Q: What surface does this minibinder cover on its target, a DUF2442 domain-containing protein from Alphaproteobacteria?

Target: MSISAESVRFDQDQMWVSLSDGRVLGVPLAWFPRLMGASQAEREAVEISAFGLHWEGLDEDVSVAGLLSGRGDAGGIGGEAA

Starting binder: MKNYTKAKMRIIKDGDFIAFKVPFYKENGEESELPIFMIANISNKEEAKKDLIEMVESRGLKIEVEEIQ

Co-folded model of the target and the binder:
Amino acid sequence: MSISAESVRFDQDQMWVSLSDGRVLGVPLAWFPRLMGASQAEREAVEISAFGLHWEGLDEDVSVAGLLSGRGDAGGIGGEAA
Amino acid sequence: MKNYTKAKMRIIKDGDFIAFKVPFYKENGEESELPIFMIANISNKEEAKKDLIEMVESRGLKIEVEEIQ
Repeated sequence: MSISAESVRFDQDQMWVSLSDGRVLGVPLAWFPRLMGASQAEREAVEISAFGLHWEGLDEDVSVAGLLSGRGDAGGIGGEAA
Repeated sequence: MKNYTKAKMRIIKDGDFIAFKVPFYKENGEESELPIFMIANISNKEEAKKDLIEMVESRGLKIEVEEIQ
């Protein structure tokens, strides 16, 4: 029943996440300082799984559930690890 | 967010799809250049709206919904 990411794309200002229910979510890159400071090649080196987005080279993780709820320490300002 | 106090949700219907644009505003009324966007099929309108409200309110902002067209 969980919504998952199917793909992710970047422009200069936004991260665009295509979701399994057909929605497309655009969030500011400024919410993710490690992604904002990365090259396009580093941003695109993302591993997509049922649990979210993982960037091994940046040590960054973003869960779709956290993005949609704003809870559980998913991405954005604050950078909480838990 | 520390510098922002409110957001607006603009809802634009385009055929079978609904586009949401959520700009943020600072205490001085300055609009953010970096809004949240969501595009959903019209059948998902209520869930998309609910998720966007949660995303904004979890950050401590008041959100105002404005349907356009």

A: It covers an exposed strand edge around the target's Val24 and Gly26, and a neighbouring hydrophobic patch including Leu25, Trp31, Leu67 and Leu68, with Asp21 and Arg23 at one end. The binder's fourth strand pairs with that edge, and its helix crosses the patch. All structures and binding outcomes here are computed, not measured.

Q: What does the substitution D51Y do in the binder's helix?

A: Predicted affinity falls sharply. Asp51 forms a salt bridge with the target's Arg23, which tyrosine cannot keep. The variant has no reliable docked position, so it is unclear whether the lost charge or the new side chain is responsible.

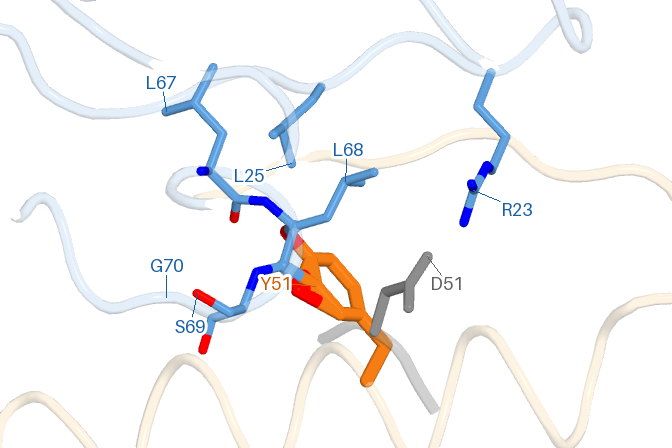
D51Y beside target Arg23, Leu25 and Leu68, with the old side chain gray, the new one orange and target residues blue. Each close-up shows one of several predicted models, with close polar atoms joined by dashes; only those that persist from model to model count as bonds in the text.

Q: And I39M, in the pairing strand?

A: It scores about level with the starting design, which remains the current lead. Both isoleucine and methionine hydrogen-bond to the target's Val24 backbone to backbone, a link that needs no particular side chain.

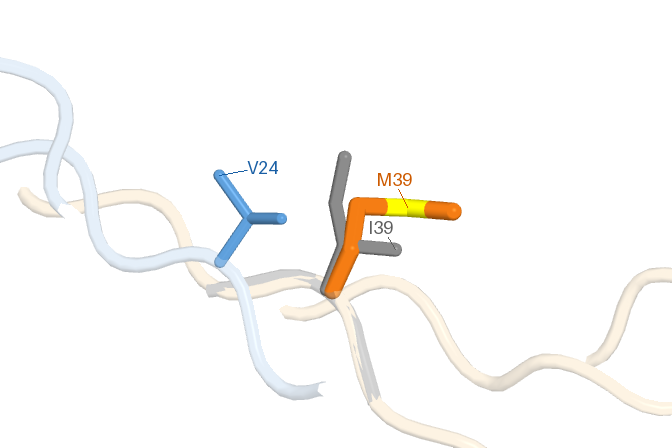
I39M with target Val24.

Q: What about the smaller I39V?

A: Computed binding is again essentially unchanged, and Ile39 stays. Valine keeps the same bond to the target's Val24, suggesting that the backbone matters more here than these side chains do.

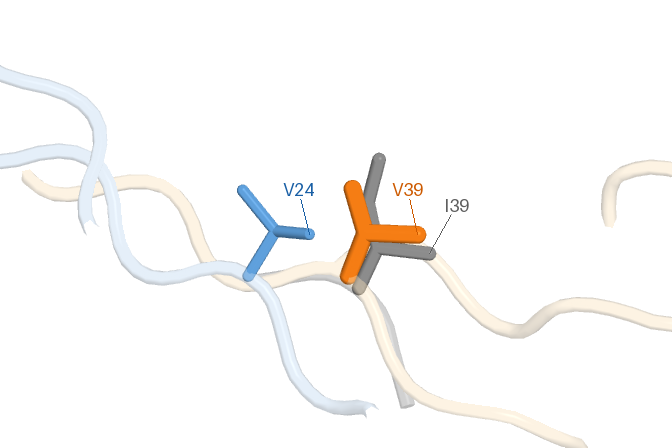
I39V with target Val24.

Q: How does I36S+F37T+R59N fare?

A: It ranks far lower. The binder's Ile36 and Arg59 rest against the target's Trp31, while Phe37 meets Gln14 and Trp16 and pairs with Gly26. With small polar residues at all these sites, no dependable complex emerges. Lost nonpolar surface is a plausible cause, but no single substitution can be blamed.

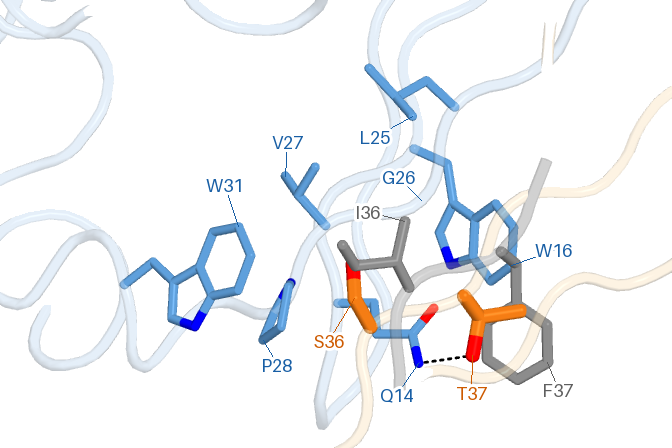
F37T and I36S near target Gln14, Trp16, Gly26 and Trp31.

Q: What happens with R59E alone?

A: It underperforms the current lead in silico. Glu59 touches the target's Ile77 instead of Trp31, and new contacts from the binder's Met38 to target Arg23 and Leu25 do not compensate. Arginine's long, positively charged side chain probably suits the aromatic ring better than a shorter acid does.

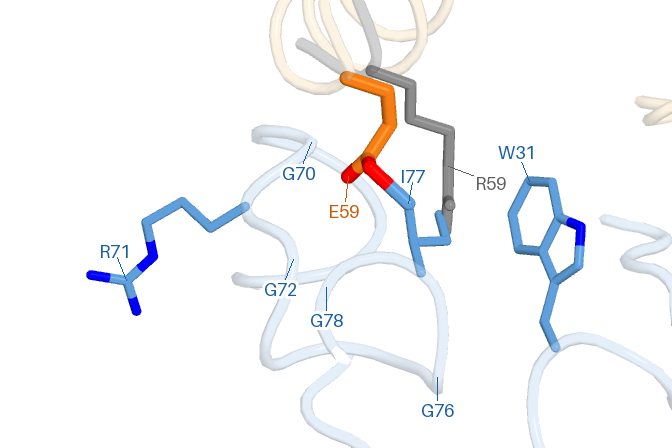
R59E near target Trp31, Gly70 and Ile77.

Q: And F37V?

A: Its rank hardly moves, so Phe37 stays. Valine gives up the target's Gln14 but keeps the Trp16 contact and the backbone bond to Gly26, while the binder's Met38 reaches target Arg23. The full ring seems dispensable.

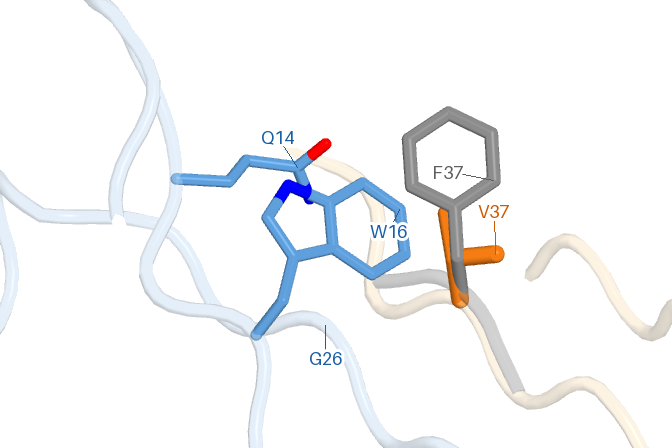
F37V with target Gln14, Trp16 and Gly26.

Q: What does L34N do, in the loop before that strand?

A: Predicted affinity rises, and this becomes the current lead. Leu34 lies against the target's Asp13 and Pro28; Asn34 touches only Pro28 in this prediction. A polar amide may sit more comfortably near an acid, but the contacts do not really explain the gain.

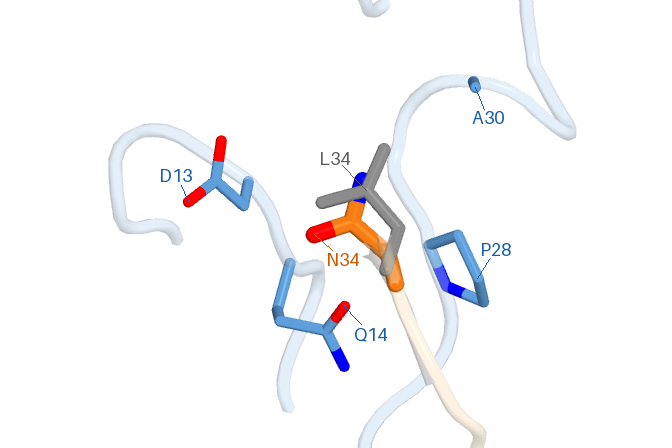
L34N with target Asp13, Gln14, Pro28 and Ala30.

Q: What about adding N44Q, in the loop before the helix?

A: It scores above the current lead and is carried forward. Glutamine keeps asparagine's hydrogen bond to the backbone of the target's Asp21 and also leans on Arg23, as the binder's Met38 now does. The extra methylene probably adds reach without sacrificing the amide.

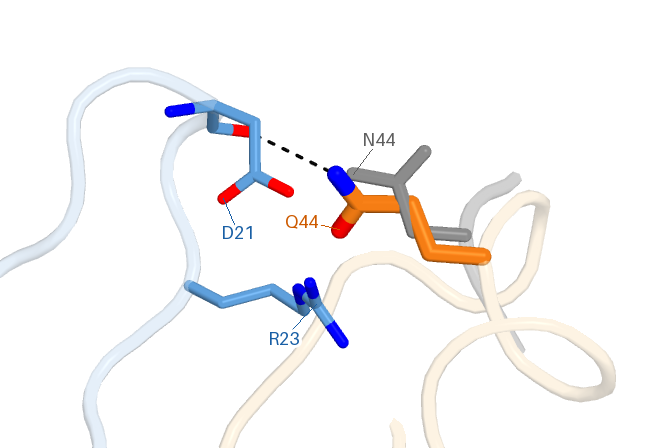
N44Q with target Asp21 and Arg23.

Q: How does K2M+N34Y+P35M compare?

A: Computed binding goes down. Asn34, which in the current lead touches both Asp13 and Pro28 of the target, becomes a tyrosine against Pro28 and Ala30. Met35 only grazes the surface, losing Pro35's backbone hydrogen bond to target Gln14, and Met2 loses a faint contact with target Glu80. Proline's rigidity may help shape this loop, though the step does not isolate it.

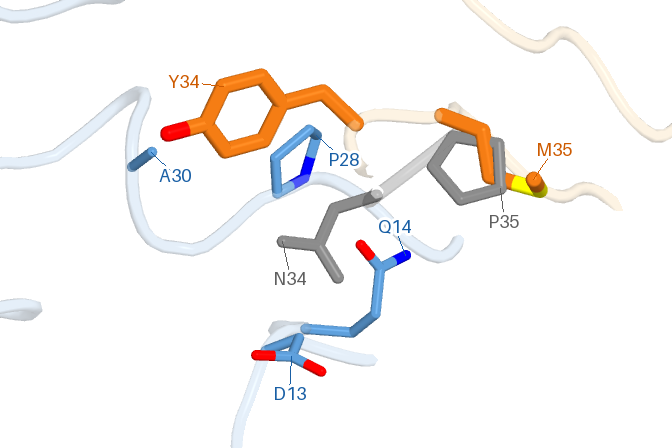
N34Y and P35M near target Asp13, Gln14, Pro28 and Ala30.

Q: And M1R+S58L+R59S?

A: That combination ranks lower. Arg1 gains a salt bridge to the target's Glu80, but Leu58 loses serine's hydrogen bond to the target's Ser69 backbone. Ser59 touches target Ile77, giving up arginine's contact with Trp31 and its bond to the Gly75 backbone. The binder's Phe24 also leaves Trp31, and its Met55 moves from target Leu25 and Leu67 toward Gly70 and Ile77, suggesting a looser hold on the hydrophobic patch.

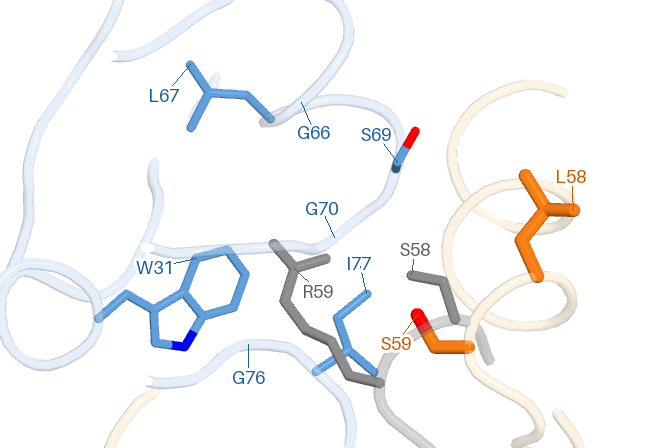
R59S and S58L near target Trp31, Ser69, Gly70 and Ile77.

Q: What comes of K2R+A40N+R59V?

A: It scores far below the current lead. Arg2 merely brushes the target's tail, and Asn40 rests on target Arg23 as alanine does. Val59 trades the target's Trp31 and Gly75 for Ile77, and the binder's Met55 loses target Leu67. Losing arginine likely contributes, given R59E, but the other substitutions may share the cost.

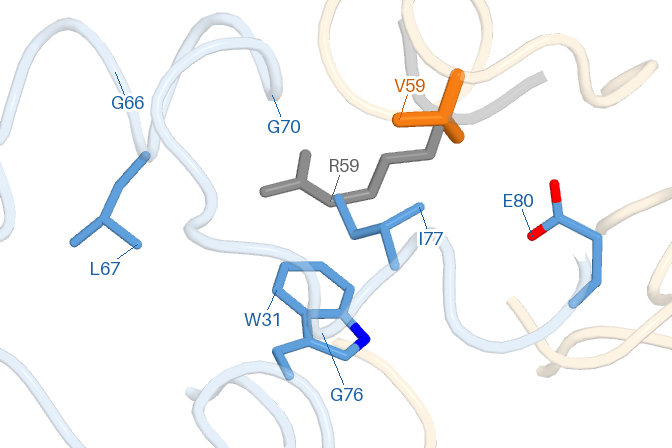
R59V near target Trp31, Leu67 and Ile77.

Q: What about F37I+D51L+R59I?

A: Predicted affinity falls a long way. Ile37 keeps the target's Trp16 and Gly26 but not Gln14, like the tolerated valine. Leu51 retains a contact with target Leu68 but drops the Arg23 salt bridge without finding new partners. Ile59 meets target Gly70 instead of Trp31 and Gly75, and the binder's Met55 again loses target Leu67. The helix substitutions are the likelier causes.

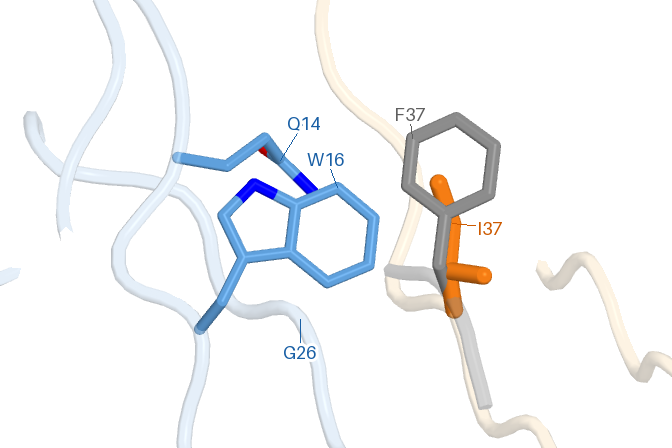
F37I with target Gln14, Trp16 and Gly26.

Q: How does I39F+E47K+D51F do?

A: It outperforms the current lead in silico and replaces it. Phe39 keeps the backbone bond to the target's Val24 and adds contact with Trp16. Glu47 pairs with target Arg23 but sits near the like-charged Asp21; Lys47 reverses this, bridging to Asp21 and making a backbone hydrogen bond with Arg23 despite their shared charge. Phe51 gives up its own Arg23 salt bridge and nestles among the target's Leu19, Leu25, Val64 and Leu68.

That burial looks favorable, but no substitution is isolated. The contrast with D51Y may reflect the cost of burying tyrosine's hydroxyl, or the different accompanying substitutions.

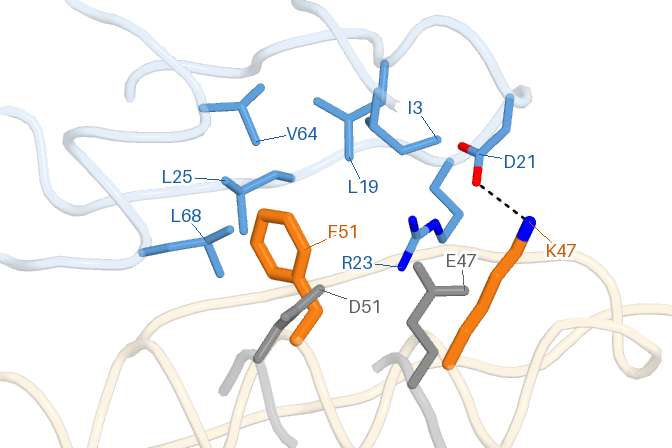
D51F and E47K among target Leu19, Asp21, Arg23, Leu25, Val64 and Leu68.

Q: What does K26Y+A40W+Q44K do?

A: Computed binding goes down steeply. Binder position 26 has no lasting contact either way. Trp40 spreads over the target's Asp21 and Arg23 and bonds to the Asp21 backbone, while Lys44 loses glutamine's hold on both. The binder shifts, parting its Lys47 from target Asp21, its Phe24 from Trp31 and its Asn34 from Asp13. Tryptophan may crowd a corner where alanine fits.

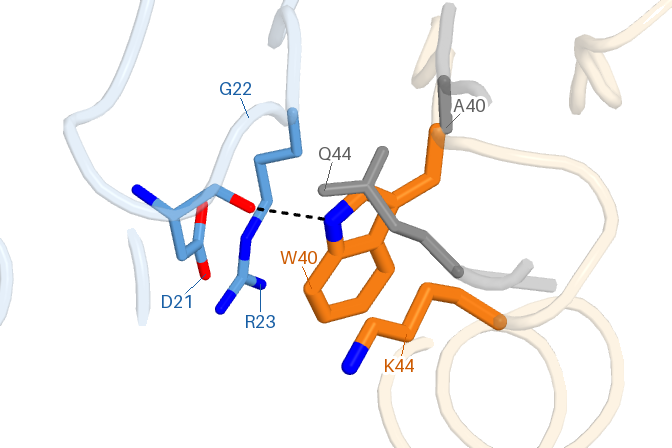
A40W and Q44K with target Asp21, Gly22 and Arg23.

Q: And Q44H+L52V+S58T?

A: This step scores below the current lead. His44 touches the target's Asp21 but lacks glutamine's hydrogen bond and Arg23 contact. Val52 loses leucine's slight touch on target Leu25. Thr58 keeps what Ser58 has by now, a bond to the target's Leu68 backbone and contact with Ser69, and also rests on Leu68. The lost amide is a reasonable suspect, though untested alone.

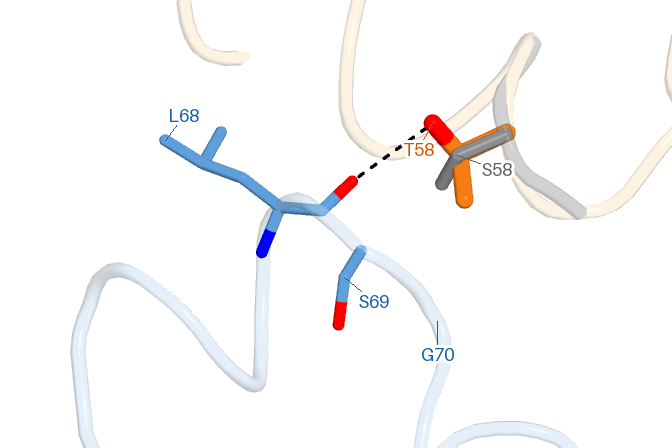
S58T with target Leu68, Ser69 and Gly70.

Q: What about L61S, just past the helix?

A: It ranks much lower. Leu61 lies against the target's Ile77, whereas serine finds no stable partner. Other contacts go too: binder Asn34 with target Asp13, Phe51 with Leu19, and Glu54 with Leu68. Leucine may both cover Ile77 and steady the binder's own fold.

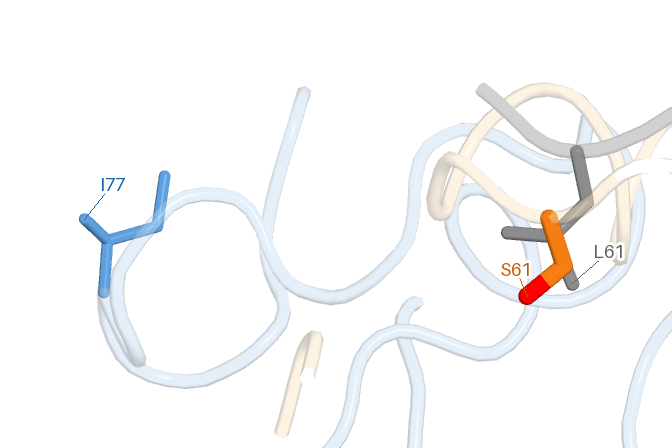
L61S with target Ile77.

Q: Which design comes out best overall?

A: The one carrying L34N+I39F+N44Q+E47K+D51F. It ranks far higher than the start, and its interface is confidently predicted.

Final binder: MKNYTKAKMRIIKDGDFIAFKVPFYKENGEESENPIFMFANISQKEKAKKFLIEMVESRGLKIEVEEIQ

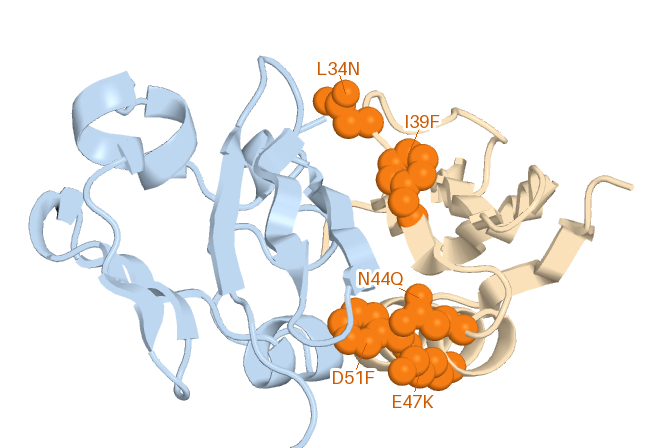
The whole final complex, with the target pale blue, the binder pale orange and side chains that differ from the start as orange spheres.

Q: What does this target want from a binder?

A: The predictions favor a strand whose positions 37 and 39 pair with the target's Gly26 and Val24, with some freedom among nonpolar side chains. They favor covering the target's Trp31 with binder Phe24, Ile36, Met55 and especially Arg59, which in the best design also forms a salt bridge with target Asp73. Leucine is preferred at binder position 61, asparagine over leucine at 34, and glutamine at 44 beside the target's Asp21 and Arg23. Phe39, Lys47 and Phe51 are favored as a set, adding aromatic packing and a charge partner for target Asp21.

They disfavor replacing the binder's Arg59, shrinking Leu61 to serine, and introducing Tyr51 alone. With less certainty, since these come only in combinations, they also argue against bulk at position 40, small polar residues at 36 and 37, and losing Pro35 or the hydrogen bonds at 44 and 58.